Q: The target is the phosphocarrier protein HPr from Clostridia: MVSKVVKVVNAEGLHMRPAGIVAKAAKDHPECEIMMKANGKDIKAKAVMQIMAAGIKKDTEVEIIVTGENEQAVLDEFVKMFEDGFGE

The starting nanobody, numbered sequentially along its chain, is: EVKLVESGGGLVQPGGSLRLSCAASGFVSRIQVTAWYRQTPGKQRDLVADIISDGITDYGDSVKGRFTISRDNTKNTVYLQMNSLKPEDTAVYYCTAVTRVGPGQGDVEQSWGQGTQVTVSS

Predicted structure:
């Protein structure tokens, strides 16, 4: 289990497009459990409904938690996605 | 606020089909995502399918290829077409929606329906 806190840089927060990118990336790693903590909620990164229901805004701190095979490399991938603003 | 009412559940034989409906009323223009979840006794609710406001869909692994989620915006209704039903599909099926209630992405509410029973048995 590894984790890191990132801050959402997207002006409209983790809206439908970035939320979809997170969920798709999480599904590409079936060997890992990928969780997020934000706004006092535990979120399965694979579940777009849970991401959207968390109401994640710009500057929200999100703790990304990865457990499984290659967990550090997978965590680093997600951290980079958040830091890059999902190409926005 | 948004109110969700499920219908279409029932008893069906293995291999059969059912179509569930989730009719939304209230502030329906603000719905961002609608989903079907299902729950068997003693277990947590599992994602069956979701559809976001731009029409992109996703499915749980155990139903992919057999179930289809769709939306009729003129009726504010989301459907779940369930084909090739198996005994393991037996569950209470719940409709849920996330709705924007303010100007920001974080200004959201989640609503749940009451559930509809689906039983797949000989």
């Amino acid at each position: 289990m590894v984790s890191k806190v990132v801050k959402v840089v997207n002006a409209e927060g983790l809206h439908m497009r970035p939320a979809g990118i997170v969920a798709k990336a999480a599904k590409d790693h079936p060997e890992c459990e990928i969780m997020m903590k934000a706004n006092g909620k535990d979120i399965k990164a694979k579940a777009v409904m849970q991401i959207m229901a968390a109401g994640i805004k710009k500057d929200t701190e999100v703790e990304i938690i990865v457990t499984g095979e290659n967990e550090q490399a997978v965590l680093d991938e997600f951290v980079k996605m958040f830091e890059d603003g999902f190409g926005e | 606020e948004v109110k969700l009412v499920e219908s279409g559940g029932g008893l069906v034989q293995p291999g059969g089909s059912l179509r569930l409906s989730c009719a939304a009323s209230g502030f329906v223009s603000r719905i961002q995502v609608t989903a079907w979840y299902r729950q068997t006794p003693g277990k947590q609710r599992d994602l069956v399918a979701d559809i976001i406001s731009d029409g992109i869909t996703d499915y749980g692994d155990s139903v992919k290829g057999r179930f289809t989620i769709s939306r009729d915006n003129t009726k504010n209704t989301v459907y779940l077409q369930m084909n090739s039903l198996k005994p393991e599909d037996t569950a209470v099926y719940y409709c849920t929606a996330v709705t924007r209630v303010g100007p920001g992405q974080g200004d959201v509410e989640q609503s749940w329906g009451q559930g509809t029973q689906v039983t797949v048995s000989s």

A: All structures and outcomes here are computed predictions, with no experimental check.

Q: I'm tempted to drop G106S from the panel. Would that mean missing a better binder?

A: Yes, keep it; it is predicted to bind better. In the binder's CDR3, Gly106 only grazes target Gly55 and Lys57. Serine hydrogen-bonds to the backbone of target Glu12 and Ile56, and the backbone of binder Gln105 gains a bond to Glu12. A small hydroxyl probably suits the exposed backbone of these target loops. This design becomes the incumbent, the base for further edits.

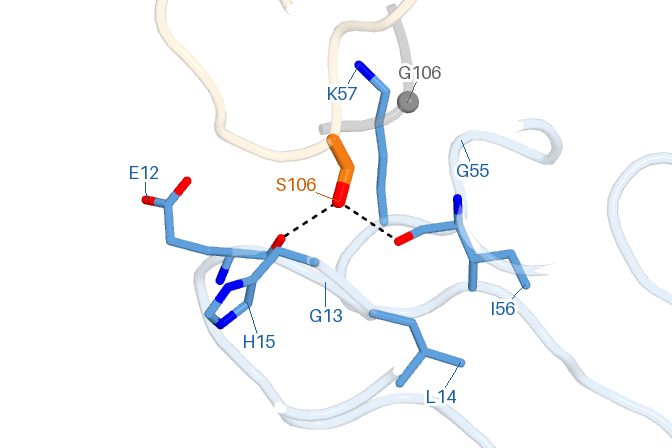
G106S, with the old residue gray, the new one orange, and target Glu12 to His15 and Gly55 to Lys57 blue. Only one of the repeated predictions is pictured each time, with dashes for its possible hydrogen bonds; the text counts only contacts that most of the models share.

Q: Estimate whether V33I improves, impairs, or maintains binding.

A: It likely improves binding. Val33 in CDR1 rests against Met49 and Met52 on a target helix. Isoleucine keeps both and reaches target Val48, while binder Thr96 picks up Met49. The extra carbon seems to fill out this hydrophobic patch, and the edit joins the incumbent.

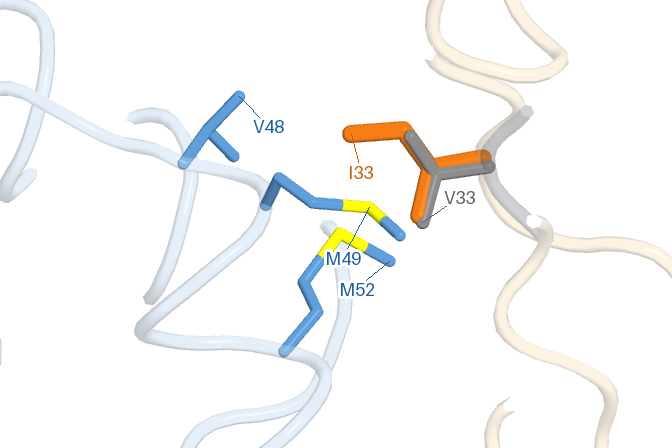
V33I beside target Val48, Met49 and Met52.

Q: After S106N, how well does this binder bind?

A: Probably less well than the incumbent. Serine bonds to the backbone of target Glu12 and Ile56. Asparagine trades the Glu12 bond for one to target Leu14 and lies against Ile56 as well as Gly55. The longer amide still finds partners, but serine's reach may fit these loops better.

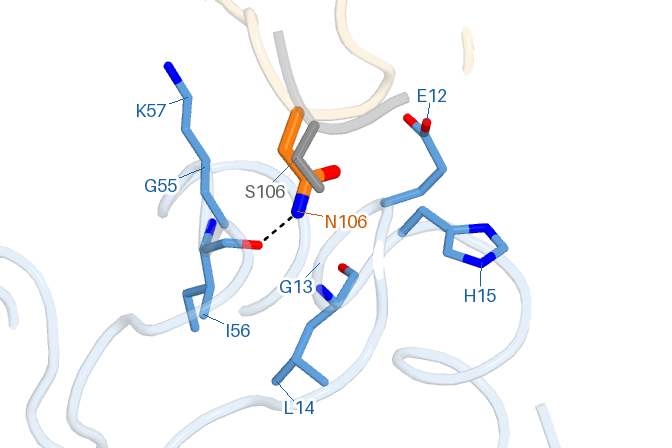
S106N among target Glu12, Leu14, Gly55 and Ile56.

Q: Would I miss a better binder by dropping I33W?

A: No, drop it; predicted binding declines sharply. Ile33 fits against target Val48, Met49 and Met52, whereas the tryptophan design cannot be placed reliably on the target. That leaves no new contacts to interpret, though the ring is plausibly too large for the space.

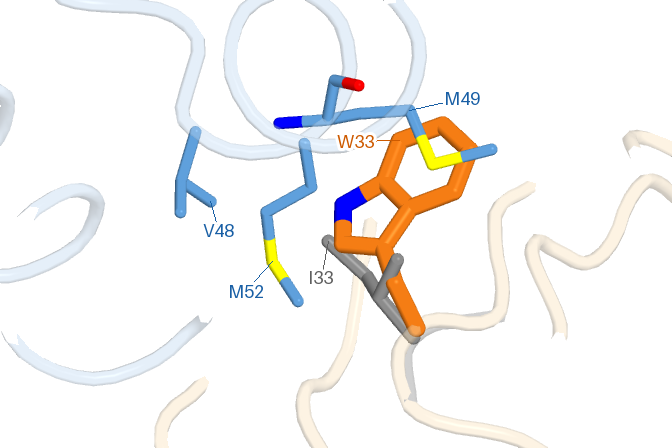
I33W laid onto the incumbent's pose, with target Val48, Met49 and Met52.

Q: Do you expect A97W to improve, impair, or maintain binding?

A: It likely impairs binding. Ala97 in CDR3 just brushes target Met49, and tryptophan finds no lasting contact. Binder Ser53, Ser106 and Gln110 gain packing, but binder Thr96 loses Met49. The bulk may disturb its neighbours while offering the target nothing itself.

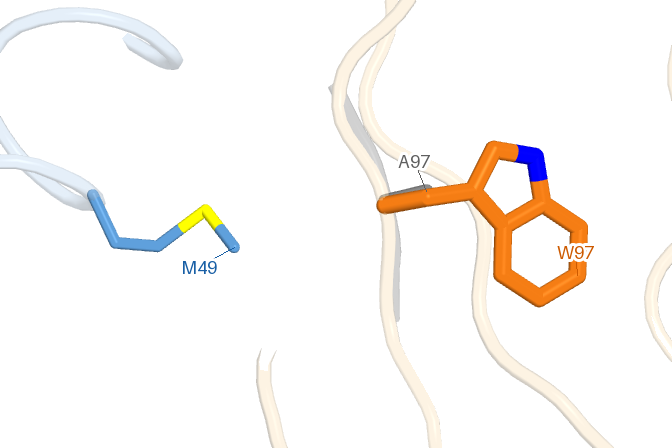
A97W with target Met49.

Q: How well does the nanobody bind after G104H?

A: Probably better than before. Gly104 in CDR3 hardly reaches target Glu12, while histidine lies against it and forms a hydrogen bond, a natural pairing of imidazole and an acidic residue. Binder Ser106 loses its bond to target Ile56 but gains a backbone-to-backbone bond with Glu12 and contact with target Lys57. The benefit plausibly comes from this fuller hold on Glu12. The incumbent now carries V33I+G104H+G106S.

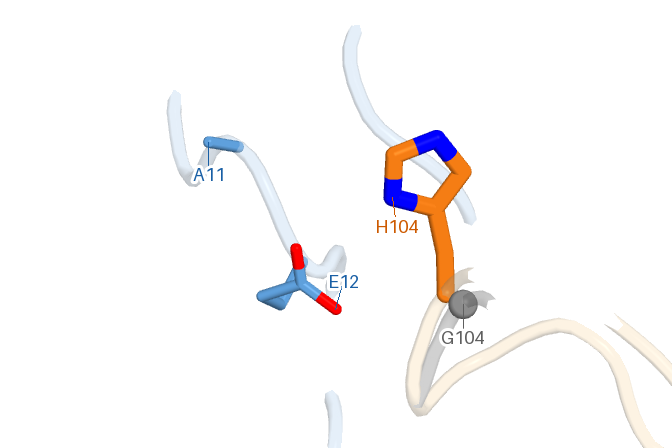
G104H beside target Ala11 and Glu12.

Q: I'm inclined to leave out S53Y. Would I lose a better binder?

A: No, leave it out; binding is expected to decline. Ser53 in CDR2 skims target Met16. Tyrosine makes fuller contact there, but binder Ile52 loses target Val48. Accommodating the ring may cost more than its new contact returns.

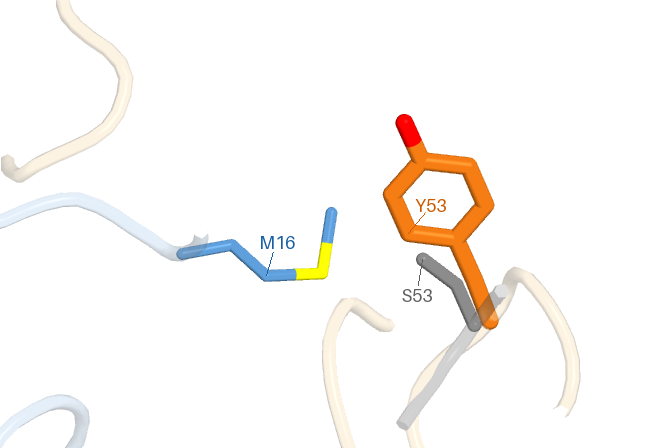
S53Y with target Met16.

Q: Estimate whether D50W helps, harms, or preserves binding.

A: It likely harms binding badly. Asp50 in CDR2 sits at the fringe of target Val48 and Met49. Tryptophan presses against target Lys24 and Val48, and binder Val98 and Val108 gain packing. However, binder Ile52 loses Val48, and binder His104 and Ser106 each lose a hydrogen bond to target Glu12. The ring may shift the whole nanobody, loosening CDR3's hold.

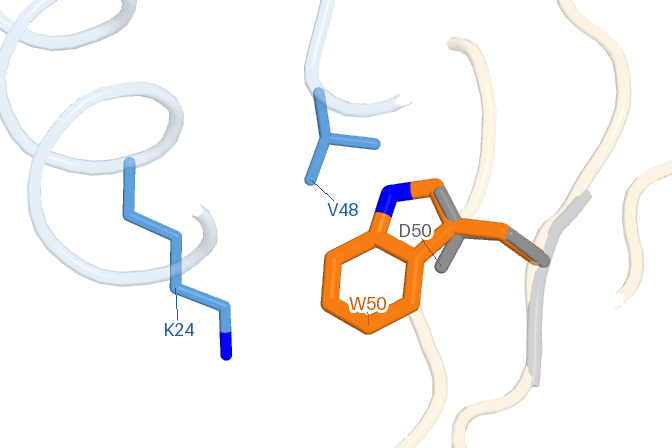
D50W with target Lys24 and Val48, the old binder laid onto the new pose.

Q: After S106G, how well does it bind?

A: Probably far less well. Glycine keeps the backbone-to-backbone bond with target Glu12, but gives up serine's side-chain bond to that residue and its contact with target Lys57. Binder Val98 gains target Met52, apparently too little to compensate. Both the missing hydroxyl and glycine's flexibility could contribute.

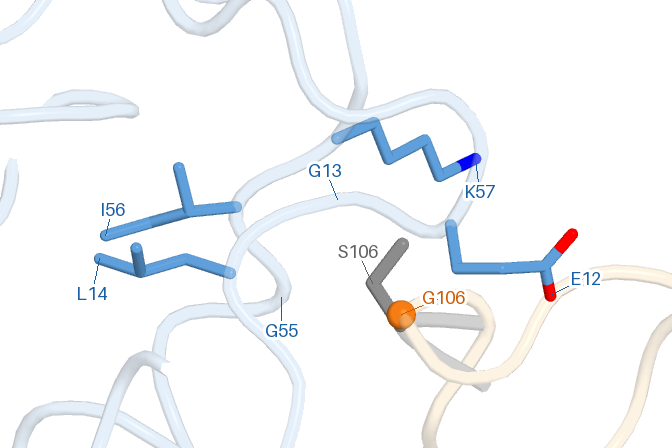
S106G among target Glu12, Gly55, Ile56 and Lys57.

Q: If I drop V108L, am I passing up a better binder?

A: No, modelled binding falls steeply. Val108 in CDR3 lightly touches target Met52, Ala53 and Gly55. Leucine settles against Met52, and hydrogen bonds appear elsewhere to target His15 and Lys57, while binder Ile52 loses target Val48. These contacts don't explain so large a drop.

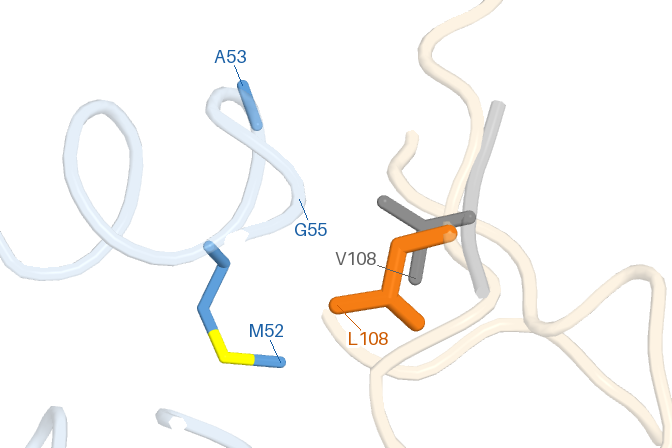
V108L beside target Met52, Ala53 and Gly55.

Q: Should S106T improve, impair, or maintain binding?

A: It likely impairs binding. Threonine touches target Gly13, His15, Gly55 and Ile56, and its backbone bonds to target Lys57, but serine's bonds to target Glu12 disappear. Binder His104 also loses its hydrogen bond to Glu12, and binder Gln105 its packing there. The added methyl seems to nudge the loop away from that residue.

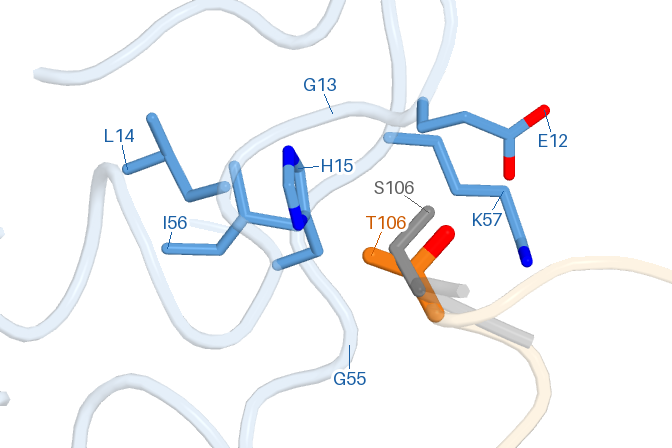
S106T among target Glu12 to His15 and Gly55 to Lys57.

Q: How does binding look after A35V?

A: Probably much weaker than the incumbent's. At this CDR1 position, both alanine and valine contact target Met49. With valine, though, the binder's framework Tyr37 loses Met49, its Ile52 loses target Val48, and its Gln105 stops packing against target Glu12. Despite gains at target His15 and Ala53, the pattern suggests crowding around Met49.

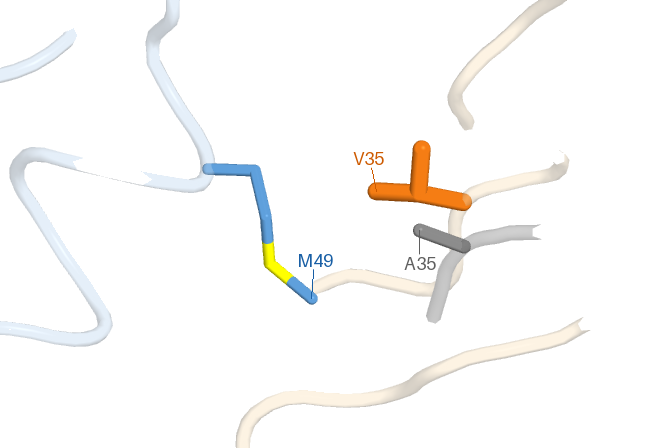
A35V with target Met49.

Q: I'm tempted to cut Q105P. Would that cost me a better binder?

A: No, cut it; it is predicted to bind far worse. Proline preserves this CDR3 residue's packing against target Glu12 and His15, but its backbone bond to Glu12 goes, as does the backbone-to-backbone bond from binder Ser106. Proline has no amide hydrogen and restricts the chain's shape, which could account for both losses.

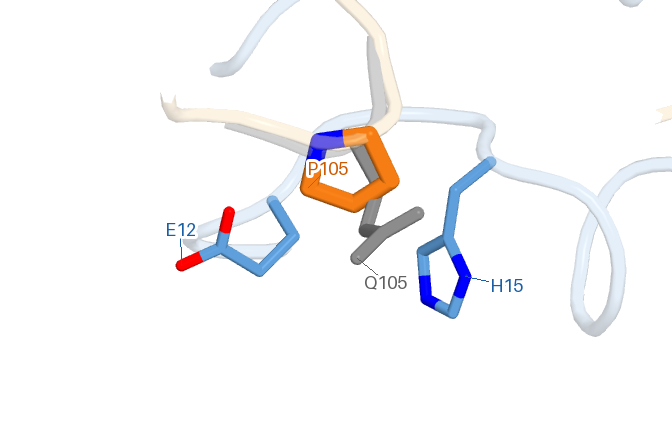
Q105P beside target Glu12 and His15.

Q: Estimate whether V98Y strengthens, weakens, or maintains binding.

A: It likely weakens binding greatly. Val98 in CDR3 nestles against Met49 and Ala53 on the target helix. The tyrosine design yields no trustworthy bound arrangement, so it is only an inference that the ring cannot fit where valine does.

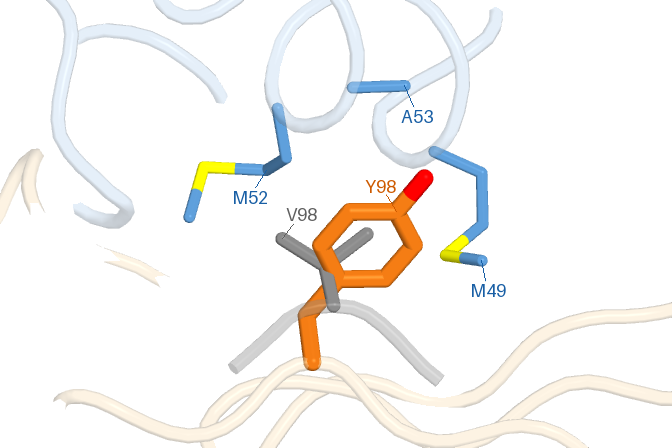
V98Y with target Met49, Met52 and Ala53.

Q: After Q105E, how well does this design bind?

A: Probably about as well as before. Glutamate keeps glutamine's backbone bond to target Glu12 and its packing against Glu12 and His15. Taken with proline, this suggests that the backbone matters more here than side-chain charge. The incumbent keeps Gln105.

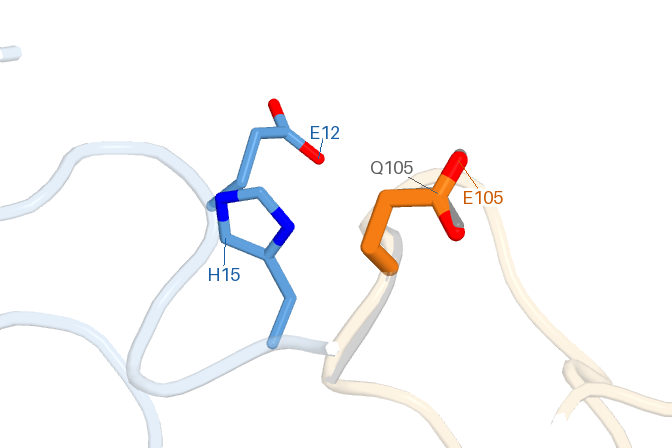
Q105E beside target Glu12 and His15.

Q: Would skipping V108S mean missing a better binder?

A: No, skip it; computed binding is much weaker. Serine replaces valine's light contacts with a hydrogen bond to the backbone of target Met52. As with leucine, binder Val98 and Gln105 gain contacts while binder Ile52 loses target Val48. Since both a larger and a smaller, polar residue fare badly, valine's compact branched shape may support the loop.

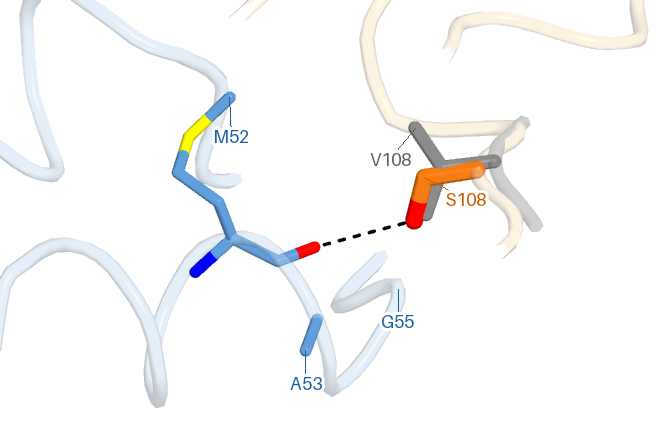
V108S beside target Met52, Ala53 and Gly55.

Q: Would you expect I33N to improve, impair, or maintain binding?

A: It likely impairs binding severely. Asparagine still touches target Met49 and Met52, but binder Ala35 and Thr96 lose Met49, and binder Ile52 loses target Val48, although binder Val98 and Val108 gain packing. A polar amide is probably costly to bury among methionines, even at a size close to isoleucine's.

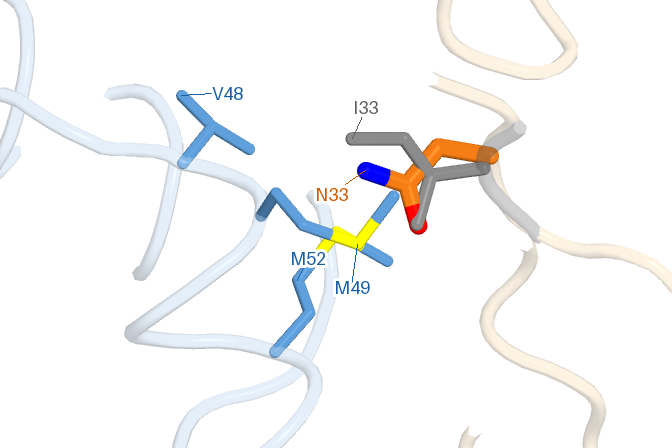
I33N beside target Val48, Met49 and Met52.

Q: With D107M in place, how well does it bind?

A: Probably far less well. Asp107 in CDR3 forms a salt bridge with target Lys57, while uncharged methionine makes no consistent target contact. Losing that charge pair is the simplest explanation.

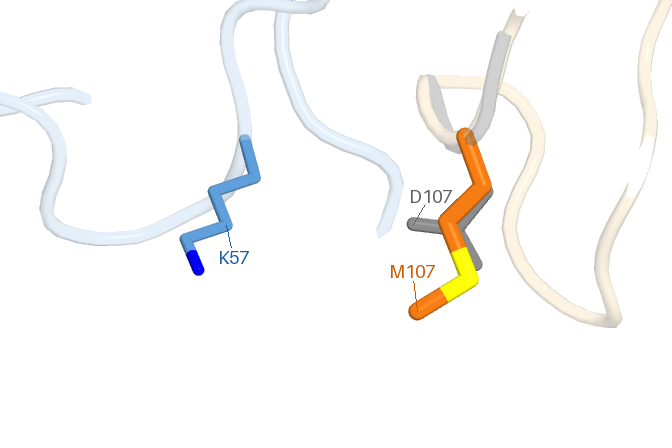
D107M with target Lys57.

Q: Suppose I drop E109R. Do I miss a better binder?

A: No, it is predicted to bind about the same. Neither glutamate nor arginine at this CDR3 position stays in contact with the target, which may be why reversing the charge matters little. The incumbent stands.

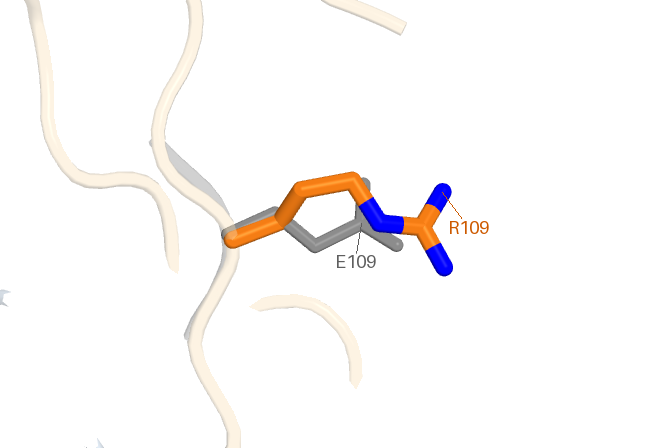
E109R, with no target residue near enough to draw.

Q: Which design ranks best overall?

A: The one carrying V33I+G104H+G106S, which has a confidently modelled interface and is predicted to bind far better than the start. Its sequence is: EVKLVESGGGLVQPGGSLRLSCAASGFVSRIQITAWYRQTPGKQRDLVADIISDGITDYGDSVKGRFTISRDNTKNTVYLQMNSLKPEDTAVYYCTAVTRVGPHQSDVEQSWGQGTQVTVSS

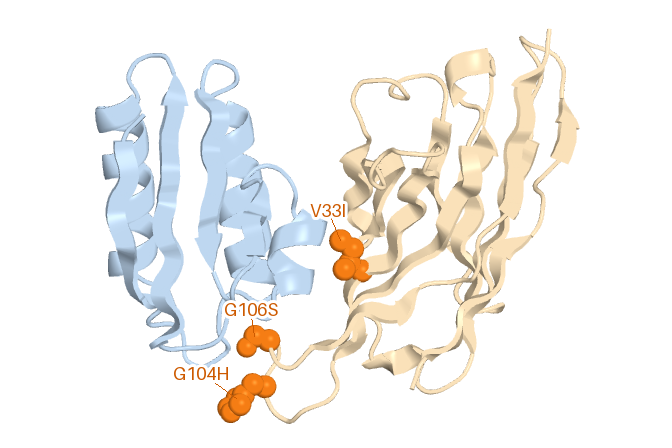
The whole final complex, with the target pale blue, the binder pale orange, and side chains that differ from the start as orange spheres.

Q: What does this target want from a binder?

A: The predictions favor closely fitted hydrophobic packing on the target helix bearing Val48, Met49, Met52 and Ala53. On the binder, that means isoleucine at 33, a small alanine at 35 and valine at 98 and 108, with Tyr37, Ile52 and Thr96 adding contacts.

At the target's loops, they favor precise polar pairing. Binder His104, the backbone at 105 and the small hydroxyl of Ser106 engage target Glu12, while binder Asp107 pairs with target Lys57. Binder Asp58 also pairs with target Lys27, though no edit tests it.

They tolerate glutamate at binder position 105 and arginine at 109. They argue against large aromatics at 33, 50, 53, 97 and 98, a polar amide at 33, extra bulk at 35, proline at 105, resizing 106 or 108, and removing the charge at 107. New contacts often fail to help when they displace those already holding the helix and Glu12.